Designing a minibinder for a HypC/HybG/HupF family chaperone

The target is a bacterial hydrogenase formation chaperone of the HypC/HybG/HupF family.

Target sequence: MCLAIPSKIVALKEGIATIDVHGVRRDVSILLLPEDVSVGDYVLVHAGFAIQKIDKEAGDDAMRLINEIIEMDELKE

Starting binder sequence: HNYRKVSDRRLYLVIPILIMIAKEILDTIENDPDYDIEESLSLADTMYNISYSHKEIAKNQKGEDSEYFLEEFDDLLDTFDDIRKILEKKKQ

Modelled complex:
């Protein structure tokens, strides 16, 4: 089971969101989303489409938790 | 919360994309022996919710093609519900 990692919107133009995942950027369509999104929001992506919006505050909290888990794995000393 | 305003042109584009994703899930079930059932269920649930939201948008906008959109999104809802049933049987 793989944990879904939200992708942060860093730019929006004409129905296309540029998302950033760990410094890697790609463009995805927001055509399927029934709600508006903004730069800073997080989305889940499938097949080049954003399929679910995660509110900015909730997405920031999720990324904080994920980063804490990564740091715990790195503490082997 | 608030659904965004979606033009009839966008509604026409959403329908074939949802059909494509339904076909992708079914192809995965049939042809990928290592597929993740829970990920496929999660995707089908999300597609069901997207279909439902767009049906509501079409209903509230009451456009000239409203009856067509309502029928098409109802068919999609049935399709993703059937996909969930297939996946639930596979979990047993």
């Amino acid at each position: 089971m793989c944990l879904a990692i939200p992708s942060k919107i860093v730019a929006l133009k004409e129905g296309i969101a540029t998302i950033d995942v760990h410094g890697v950027r790609r463009d995805v369509s927001i055509l399927l989303l029934p709600e508006d999104v903004s730069v800073g929001d997080y989305v889940l992506v499938h097949a080049g489409f954003a399929i679910q919006k995660i509110d900015k505050e909730a997405g920031d909290d999720a990324m904080r938790l994920i980063n804490e888990i990564i740091e715990m794995d790195e503490l082997k000393e | 919360h608030n659904y965004r305003k979606v033009s009839d042109r966008r509604l026409y584009l959403v329908i074939p994309i949802l059909i494509m994703i339904a076909k992708e899930i079914l192809d995965t079930i049939e042809n990928d022996p290592d597929y993740d059932i829970e990920e496929s269920l999660s995707l089908a649930d999300t597609m069901y919710n997207i279909s439902y939201s767009h049906k509501e948008i079409a209903k509230n906008q009451k456009g000239e093609d409203s009856e067509y959109f309502l029928e098409e999104f109802d068919d999609l809802l049935d399709t993703f519900d059937d996909i969930r049933k297939i996946l639930e049987k596979k979990k047993q």

Every structure and every effect of a sequence change described here is inferred from computer prediction rather than measured.

Candidate 1. What happens when the starting binder, our first parent, receives R4K in its opening loop, E24Q in helix 1 and E39D in helix 2? Result: The calculation disfavors the candidate, so the parent stays. Binder R4 hydrogen-bonds to the backbone of target I30 and L33, whereas lysine, with its smaller charged tip, loses the bond to I30. Q24 keeps a hydrogen bond to target H46 but no longer packs against it, and binder I50 leaves target L32. A new bond from D39 to the backbone of target C2 apparently does not compensate.

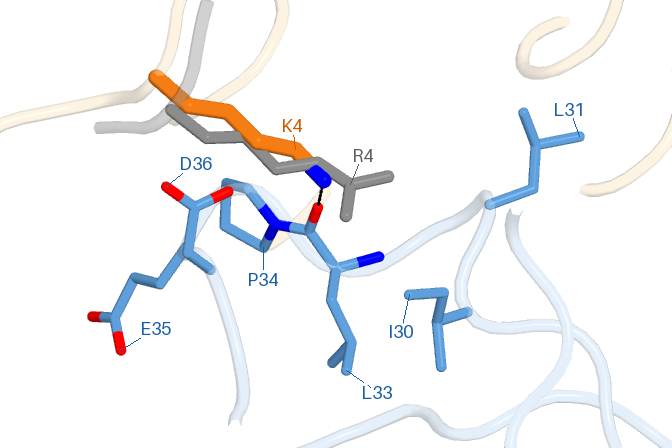
R4K beside target I30, L33 and P34, with the old side chain in gray, the new one in orange and target residues in blue. Only one of the repeated predictions is pictured each time, with dashes for its possible hydrogen bonds; the text goes by what most predictions agree on, which may be fewer bonds.

Candidate 2. How does the binder respond to S42F in helix 2? Result: The modelled interaction gets stronger, and this candidate becomes the parent. The small, polar serine has no lasting contact with the target, but phenylalanine reaches L44 on a target strand. Covering that leucine with a nonpolar ring probably explains the gain, which comes even though binder E24 stops packing against target H46.

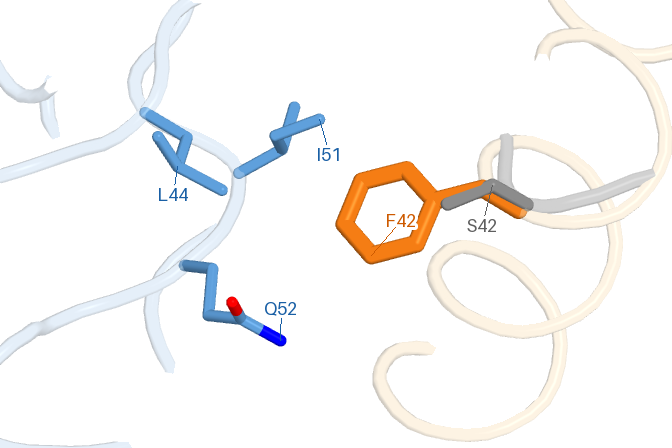
S42F with target L44, I51 and Q52.

Candidate 3. What does F42E do at the same helix 2 position? Result: It is expected to reduce affinity and is dropped. Glutamate gives up the contact with target L44, and binder E38 also loses target M1. A charged carboxylate is a poor partner for leucine, which supports the idea that this site rewards nonpolar packing.

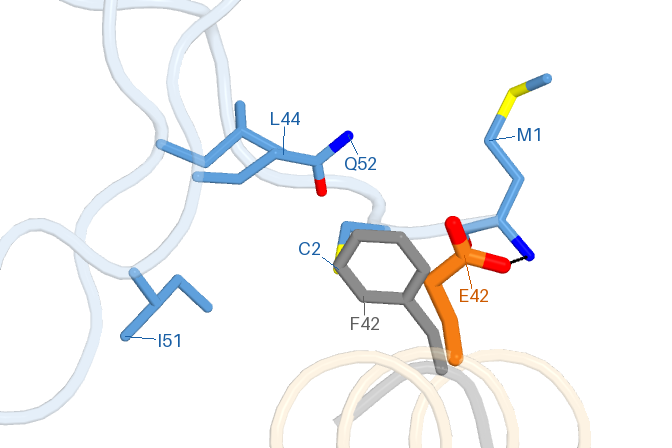
F42E with target L44, I51 and Q52.

Candidate 4. How do F42L and H54L, both in helix 2, fare together? Result: They come out far behind in the prediction, and the parent is kept. In the parent, F42 covers target L44 while H54 rests against target L32 and P34. Leucine is hydrophobic but cannot reproduce the flat face of either ring. The candidate has no reliably predicted binding arrangement, so neither substitution can be singled out.

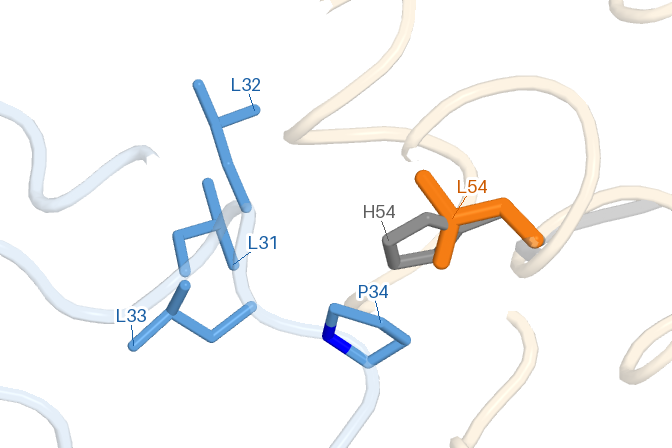
H54L, laid onto the parent's pose, near target L31, L32, L33 and P34.

Candidate 5. What follows from pairing E38F with M47R in helix 2? Result: The pair is strongly disfavored by the calculation and is discarded. The parent's E38 touches target M1, and its M47 lies against target I51. Arginine would put a charge beside that nonpolar isoleucine, a plausible cost, but the complex is too uncertain to separate this from the effect of F38.

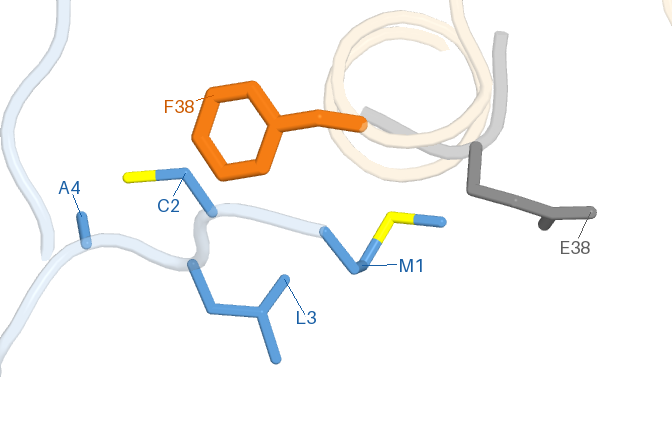
E38F, laid onto the parent's pose, near target M1, C2 and L3.

Candidate 6. What is the effect of T46I in helix 2 together with E64P in a loop? Result: The prediction is essentially unchanged, so the parent stays. Isoleucine is branched like threonine, keeps its contact with target I51 and extends to target Q52. Binder position 64 makes no stable target contact before or after. An added contact does not necessarily bring a predicted gain.

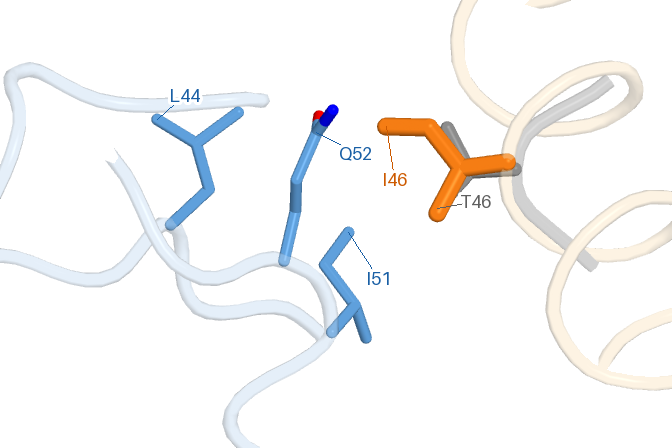
T46I with target L44, I51 and Q52.

Candidate 7. Where does the design stand with N2R in the opening loop and I17Y in helix 1? Result: It underperforms badly in silico and is set aside. Binder position 2 only grazes target E35 in either form. I17, however, packs against both L32 and F49 of the target, and tyrosine keeps only F49. The larger ring with its polar hydroxyl probably fits this hydrophobic patch poorly, though I17Y is not tested alone.

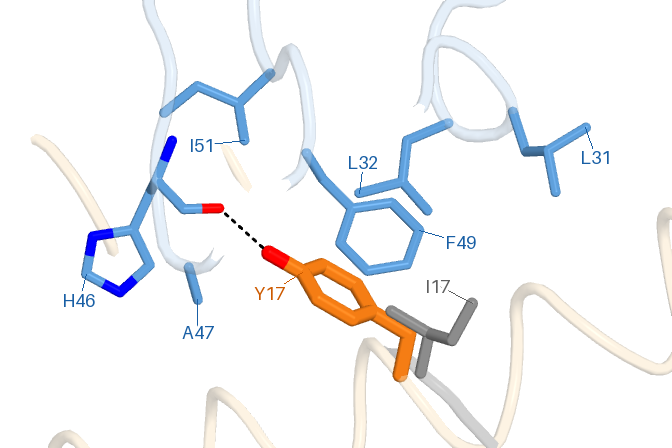
I17Y with target L31, L32, H46 and F49.

Candidate 8. What comes of E24Y in helix 1 combined with I50L in helix 2? Result: The modelled interaction gets much weaker, and neither substitution is kept. The parent's E24 hydrogen-bonds to target H46, and its I50 packs between target L32 and I51. Tyrosine removes the carboxylate, while leucine moves the branch point of a packed side chain. Either could matter, and no dependable pose emerges to tell them apart.

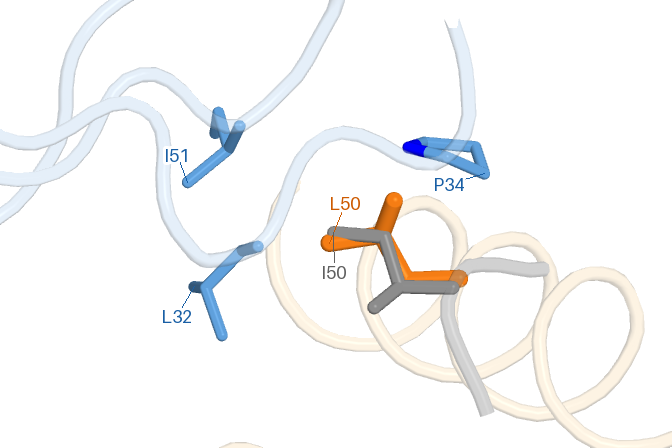
I50L with target L32, P34 and I51.

Candidate 9. How does the calculation treat I21V in helix 1 with T46W in helix 2? Result: The candidate falls far behind the parent and is dropped. Tryptophan packs against target I51 and Q52 and hydrogen-bonds to the I51 backbone. Meanwhile, the shorter V21 loses a faint contact with target L32, and binder E38 leaves target M1. These small losses do not readily explain so large a decline, although the bulky indole may disturb the fit.

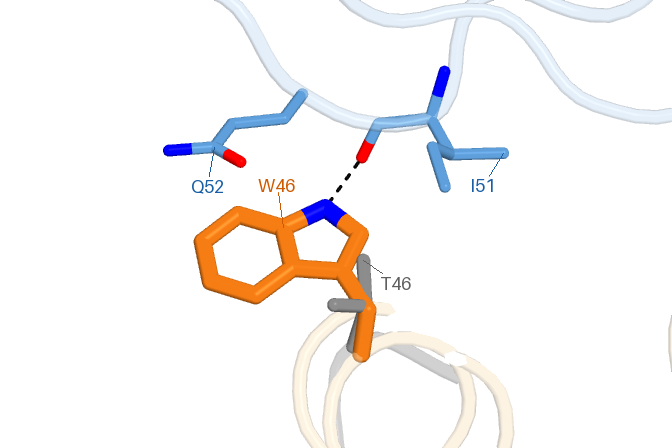
T46W with target I51 and Q52.

Candidate 10. What does L43F do on its own in helix 2? Result: It is expected to reduce affinity, so leucine stays. L43 packs against target H46, and phenylalanine adds target M1 and I51. Nearby contacts rearrange, with binder E38 losing target M1 while binder E39 gains it and bonds to the backbone of target L3. The contacts alone do not account for the outcome, but the ring may force a less comfortable arrangement.

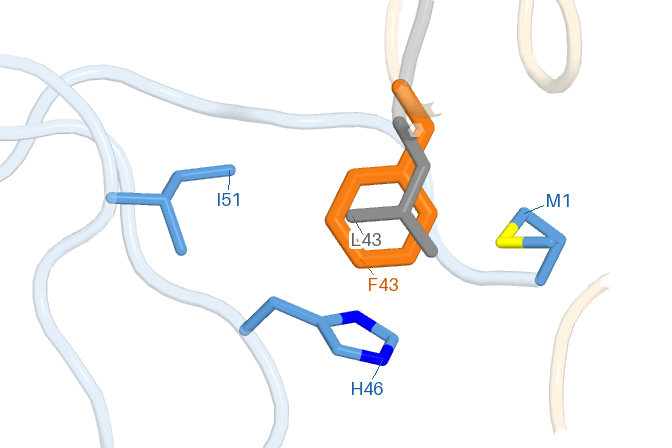
L43F with target M1, H46 and I51.

Candidate 11. How does L18F in helix 1 compare with the parent? Result: It underperforms in silico and is not retained. Phenylalanine turns a marginal contact with target L32 into firm packing, but binder I50 loses its own contact with that leucine. The larger side chain may simply displace a neighbor that fitted better.

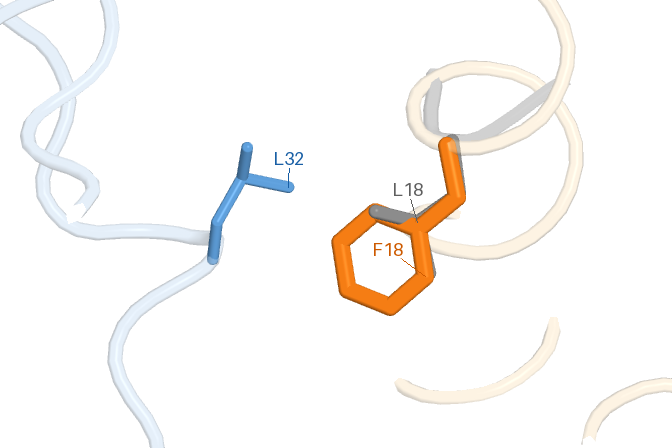
L18F with target L32.

Candidate 12. What happens with D36F in a loop plus F42Q and H54Y in helix 2? Result: The calculation disfavors the set, and the parent stands. Y54 keeps its packing and adds hydrogen bonds to the target backbone at L31, L32 and L33. However, binder R4 loses its bonds to the same target loop, so the two may compete. Polar Q42 trades target L44 for L3, and F36 loses a light touch on target M1 and C2. The cost cannot be assigned to any one substitution.

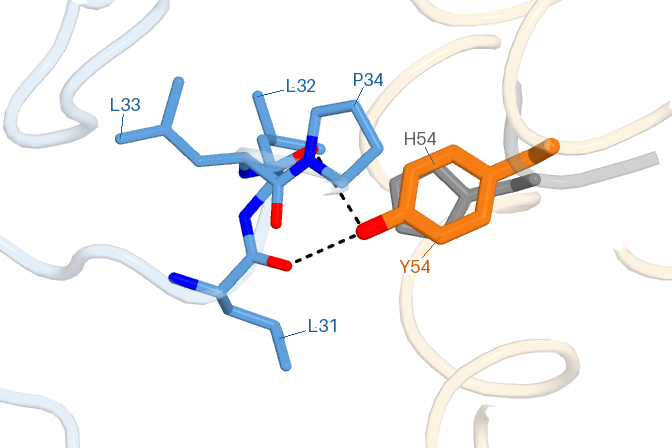
H54Y with target L31, L32, L33 and P34.

Candidate 13. What is the effect of R4M in the opening loop? Result: The modelled interaction holds about level, and arginine is kept. Methionine still packs against target P34 and E35, but the hydrogen bonds and the contact with target D36 disappear. Binder Y3 also leaves target P34, while binder L13 gains target L31. The hydrogen bonds at position 4 therefore seem dispensable, perhaps because nonpolar packing can stand in for them.

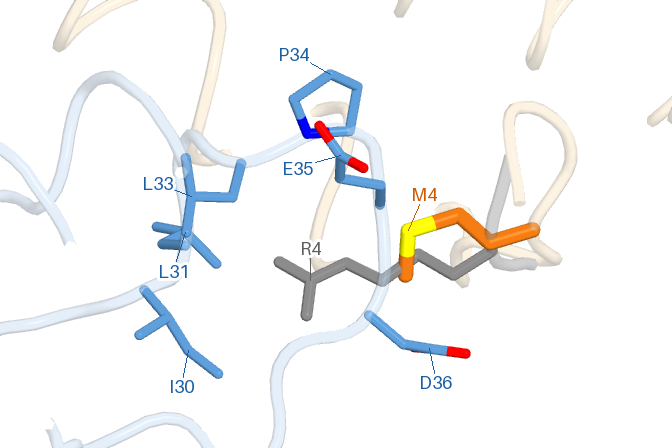
R4M with target I30, L33, P34, E35 and D36.

Candidate 14. How do Y3F in the opening loop and E38N and F42L in helix 2 fare as a set? Result: They come out behind in the prediction and are discarded. F3 loses target P34, N38 loses target M1, and L42 contacts target L3 instead of L44. Binder L43 picks up target M1, but binder I50 loses target L32. The blame may be shared, though leucine's failure to hold target L44 fits the idea that hydrophobicity alone is not enough at position 42.

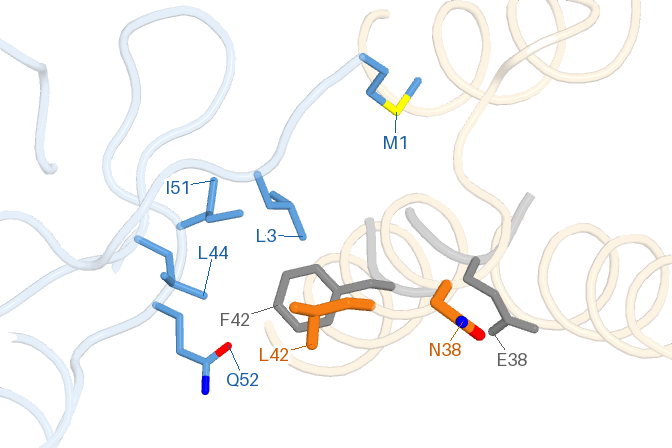
F42L and E38N with target M1, L3 and L44.

Candidate 15. What do L13E in helix 1, A58V in helix 2 and E71R in helix 3 do together? Result: They are expected to enhance affinity, and all pass into the new parent. Position 13 only brushes target L31 before and after, and positions 58 and 71 make no lasting target contact. The differences appear elsewhere: binder T28 meets target M1 as binder E38 leaves it, and binder E39 and F42 reach target L3. The effect may be an indirect adjustment of the helices, but the contacts do not reveal which substitution causes it.

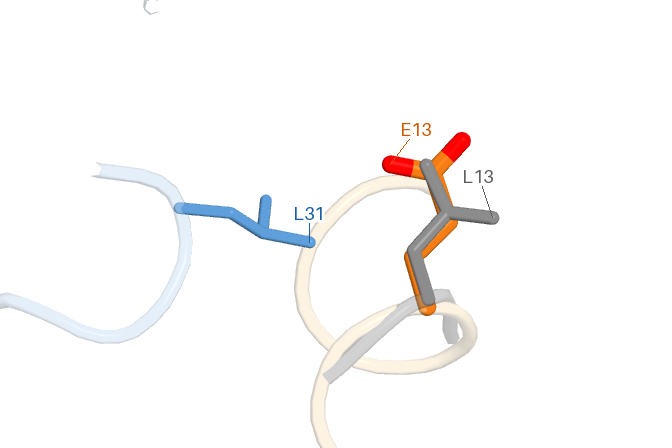
L13E with target L31.

Candidate 16. How does the binder respond to E39S in helix 2? Result: It comes out about even in the prediction, so E39 stays. The short serine loses target L3 and only skims target M1 and C2. Binder T28 and L43 also lose target M1, and binder F42 loses target L3. These contacts with the start of the target chain thus appear to contribute little, which also makes them a doubtful explanation for the previous gain.

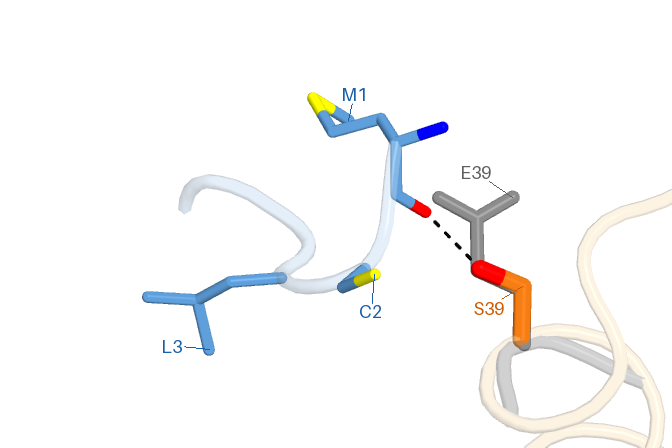
E39S with target M1, C2 and L3.

Candidate 17. What does N60E do in helix 2? Result: Predicted affinity is about the same, and the parent is retained. Neither asparagine nor glutamate makes a persistent contact with the target, so the added negative charge probably has no partner there to attract or repel.

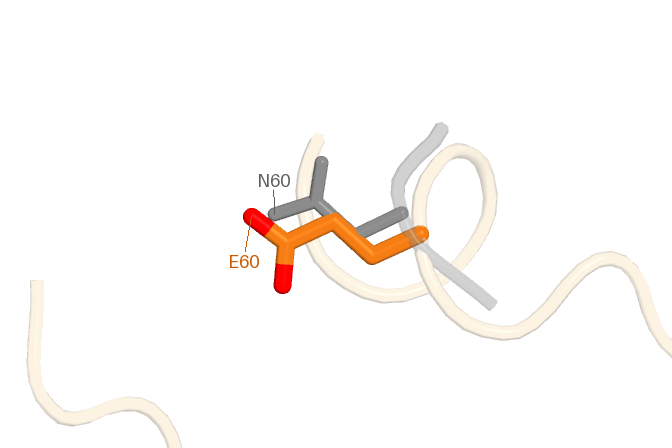
N60E, with no target residue close enough to be drawn.

Candidate 18. What follows from E24R in helix 1 with F42Y and H54N in helix 2? Result: The modelled interaction weakens sharply, and the candidate is dropped. The substitutions reverse the charge facing target H46, add a hydroxyl to the ring covering target L3 and L44, and remove the ring lying on target L32 and P34. Each is a plausible cost, but without a trustworthy pose their shares remain unknown.

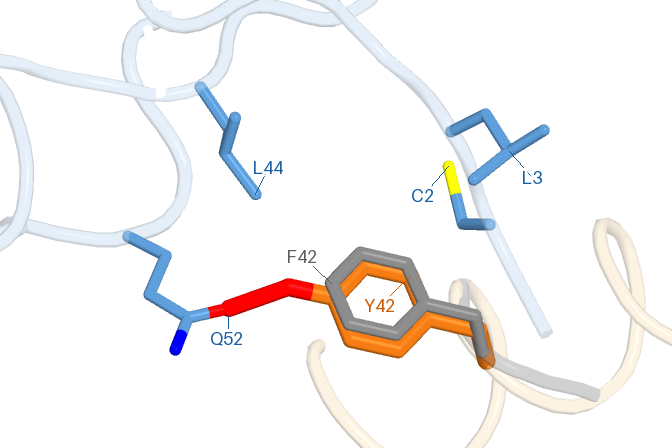
F42Y with target C2, L3, L44 and Q52.

Candidate 19. How does R10E in helix 1 fare alongside H54F in helix 2? Result: The pair outperforms the parent in silico, and both are kept. E10 packs against target L31 as arginine did, despite the reversed charge. F54 keeps target L32 but gives up P34, while binder R4 loses its bond to target I30 and binder I50 leaves target L32. A less polar ring may suit that leucine better, but the contacts show no obvious gain and the charge reversal could equally be responsible.

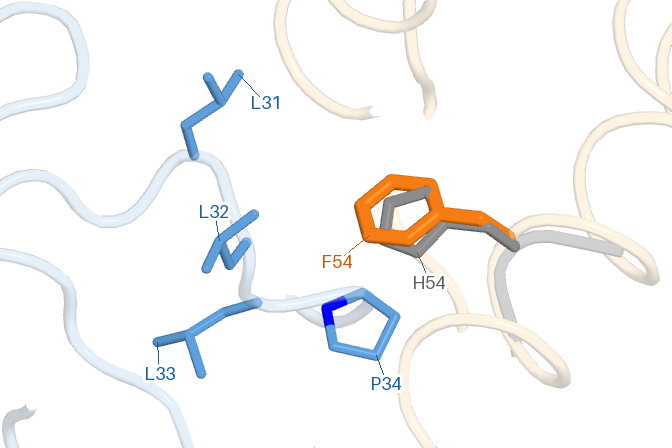
H54F with target L31, L32, L33 and P34.

Candidate 19 is the best design overall, carrying R10E, L13E, S42F, H54F, A58V and E71R. It comes out far ahead of the starting binder in the prediction, with a confidently modelled interface.

Final binder sequence: HNYRKVSDRELYEVIPILIMIAKEILDTIENDPDYDIEESLFLADTMYNISYSFKEIVKNQKGEDSEYFLREFDDLLDTFDDIRKILEKKKQ

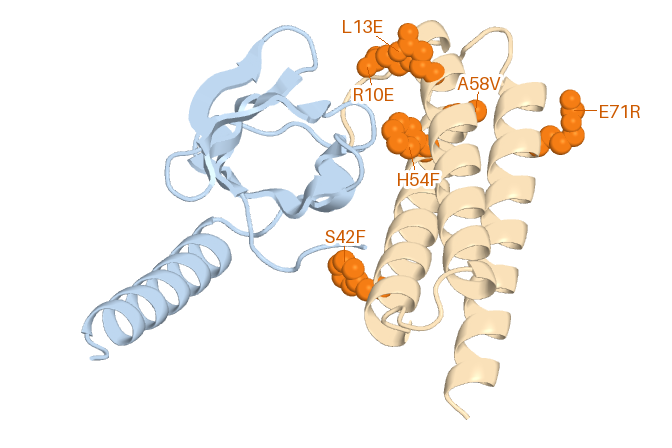
The final complex, with the target in pale blue, the binder in pale orange and side chains that differ from the start as orange spheres.

For this target, the predictions favor well-fitted nonpolar side chains across the L31 to P34 loop and the neighboring strands. Binder V14, I17, L18 and F54 gather around target L32, with I17 also reaching target F49. Binder T46, M47 and I50 cover target I51, and binder L43 lies against target M1 and H46. The clearest single preference is phenylalanine at binder position 42, against target L44. At position 54, phenylalanine is favored only as part of a pair.

Around this core, binder Y3, S53 and I57 rest on target P34. Binder R4 hydrogen-bonds to the backbone of that loop, although methionine serves about as well. Binder E24 hydrogen-bonds to target H46 and is worth keeping, since every candidate replacing it falls behind, though always with other substitutions present.

The predictions argue against glutamate at binder position 42 and against enlarging L18 or L43 to phenylalanine. They also suggest caution with bulky aromatics at 17 and 46, a charge at 47 and loss of the ring at 54, each seen only in combination. Above all, they favor side chains that fit alongside their neighbors, because extra contacts alone repeatedly fail to strengthen the modelled interaction.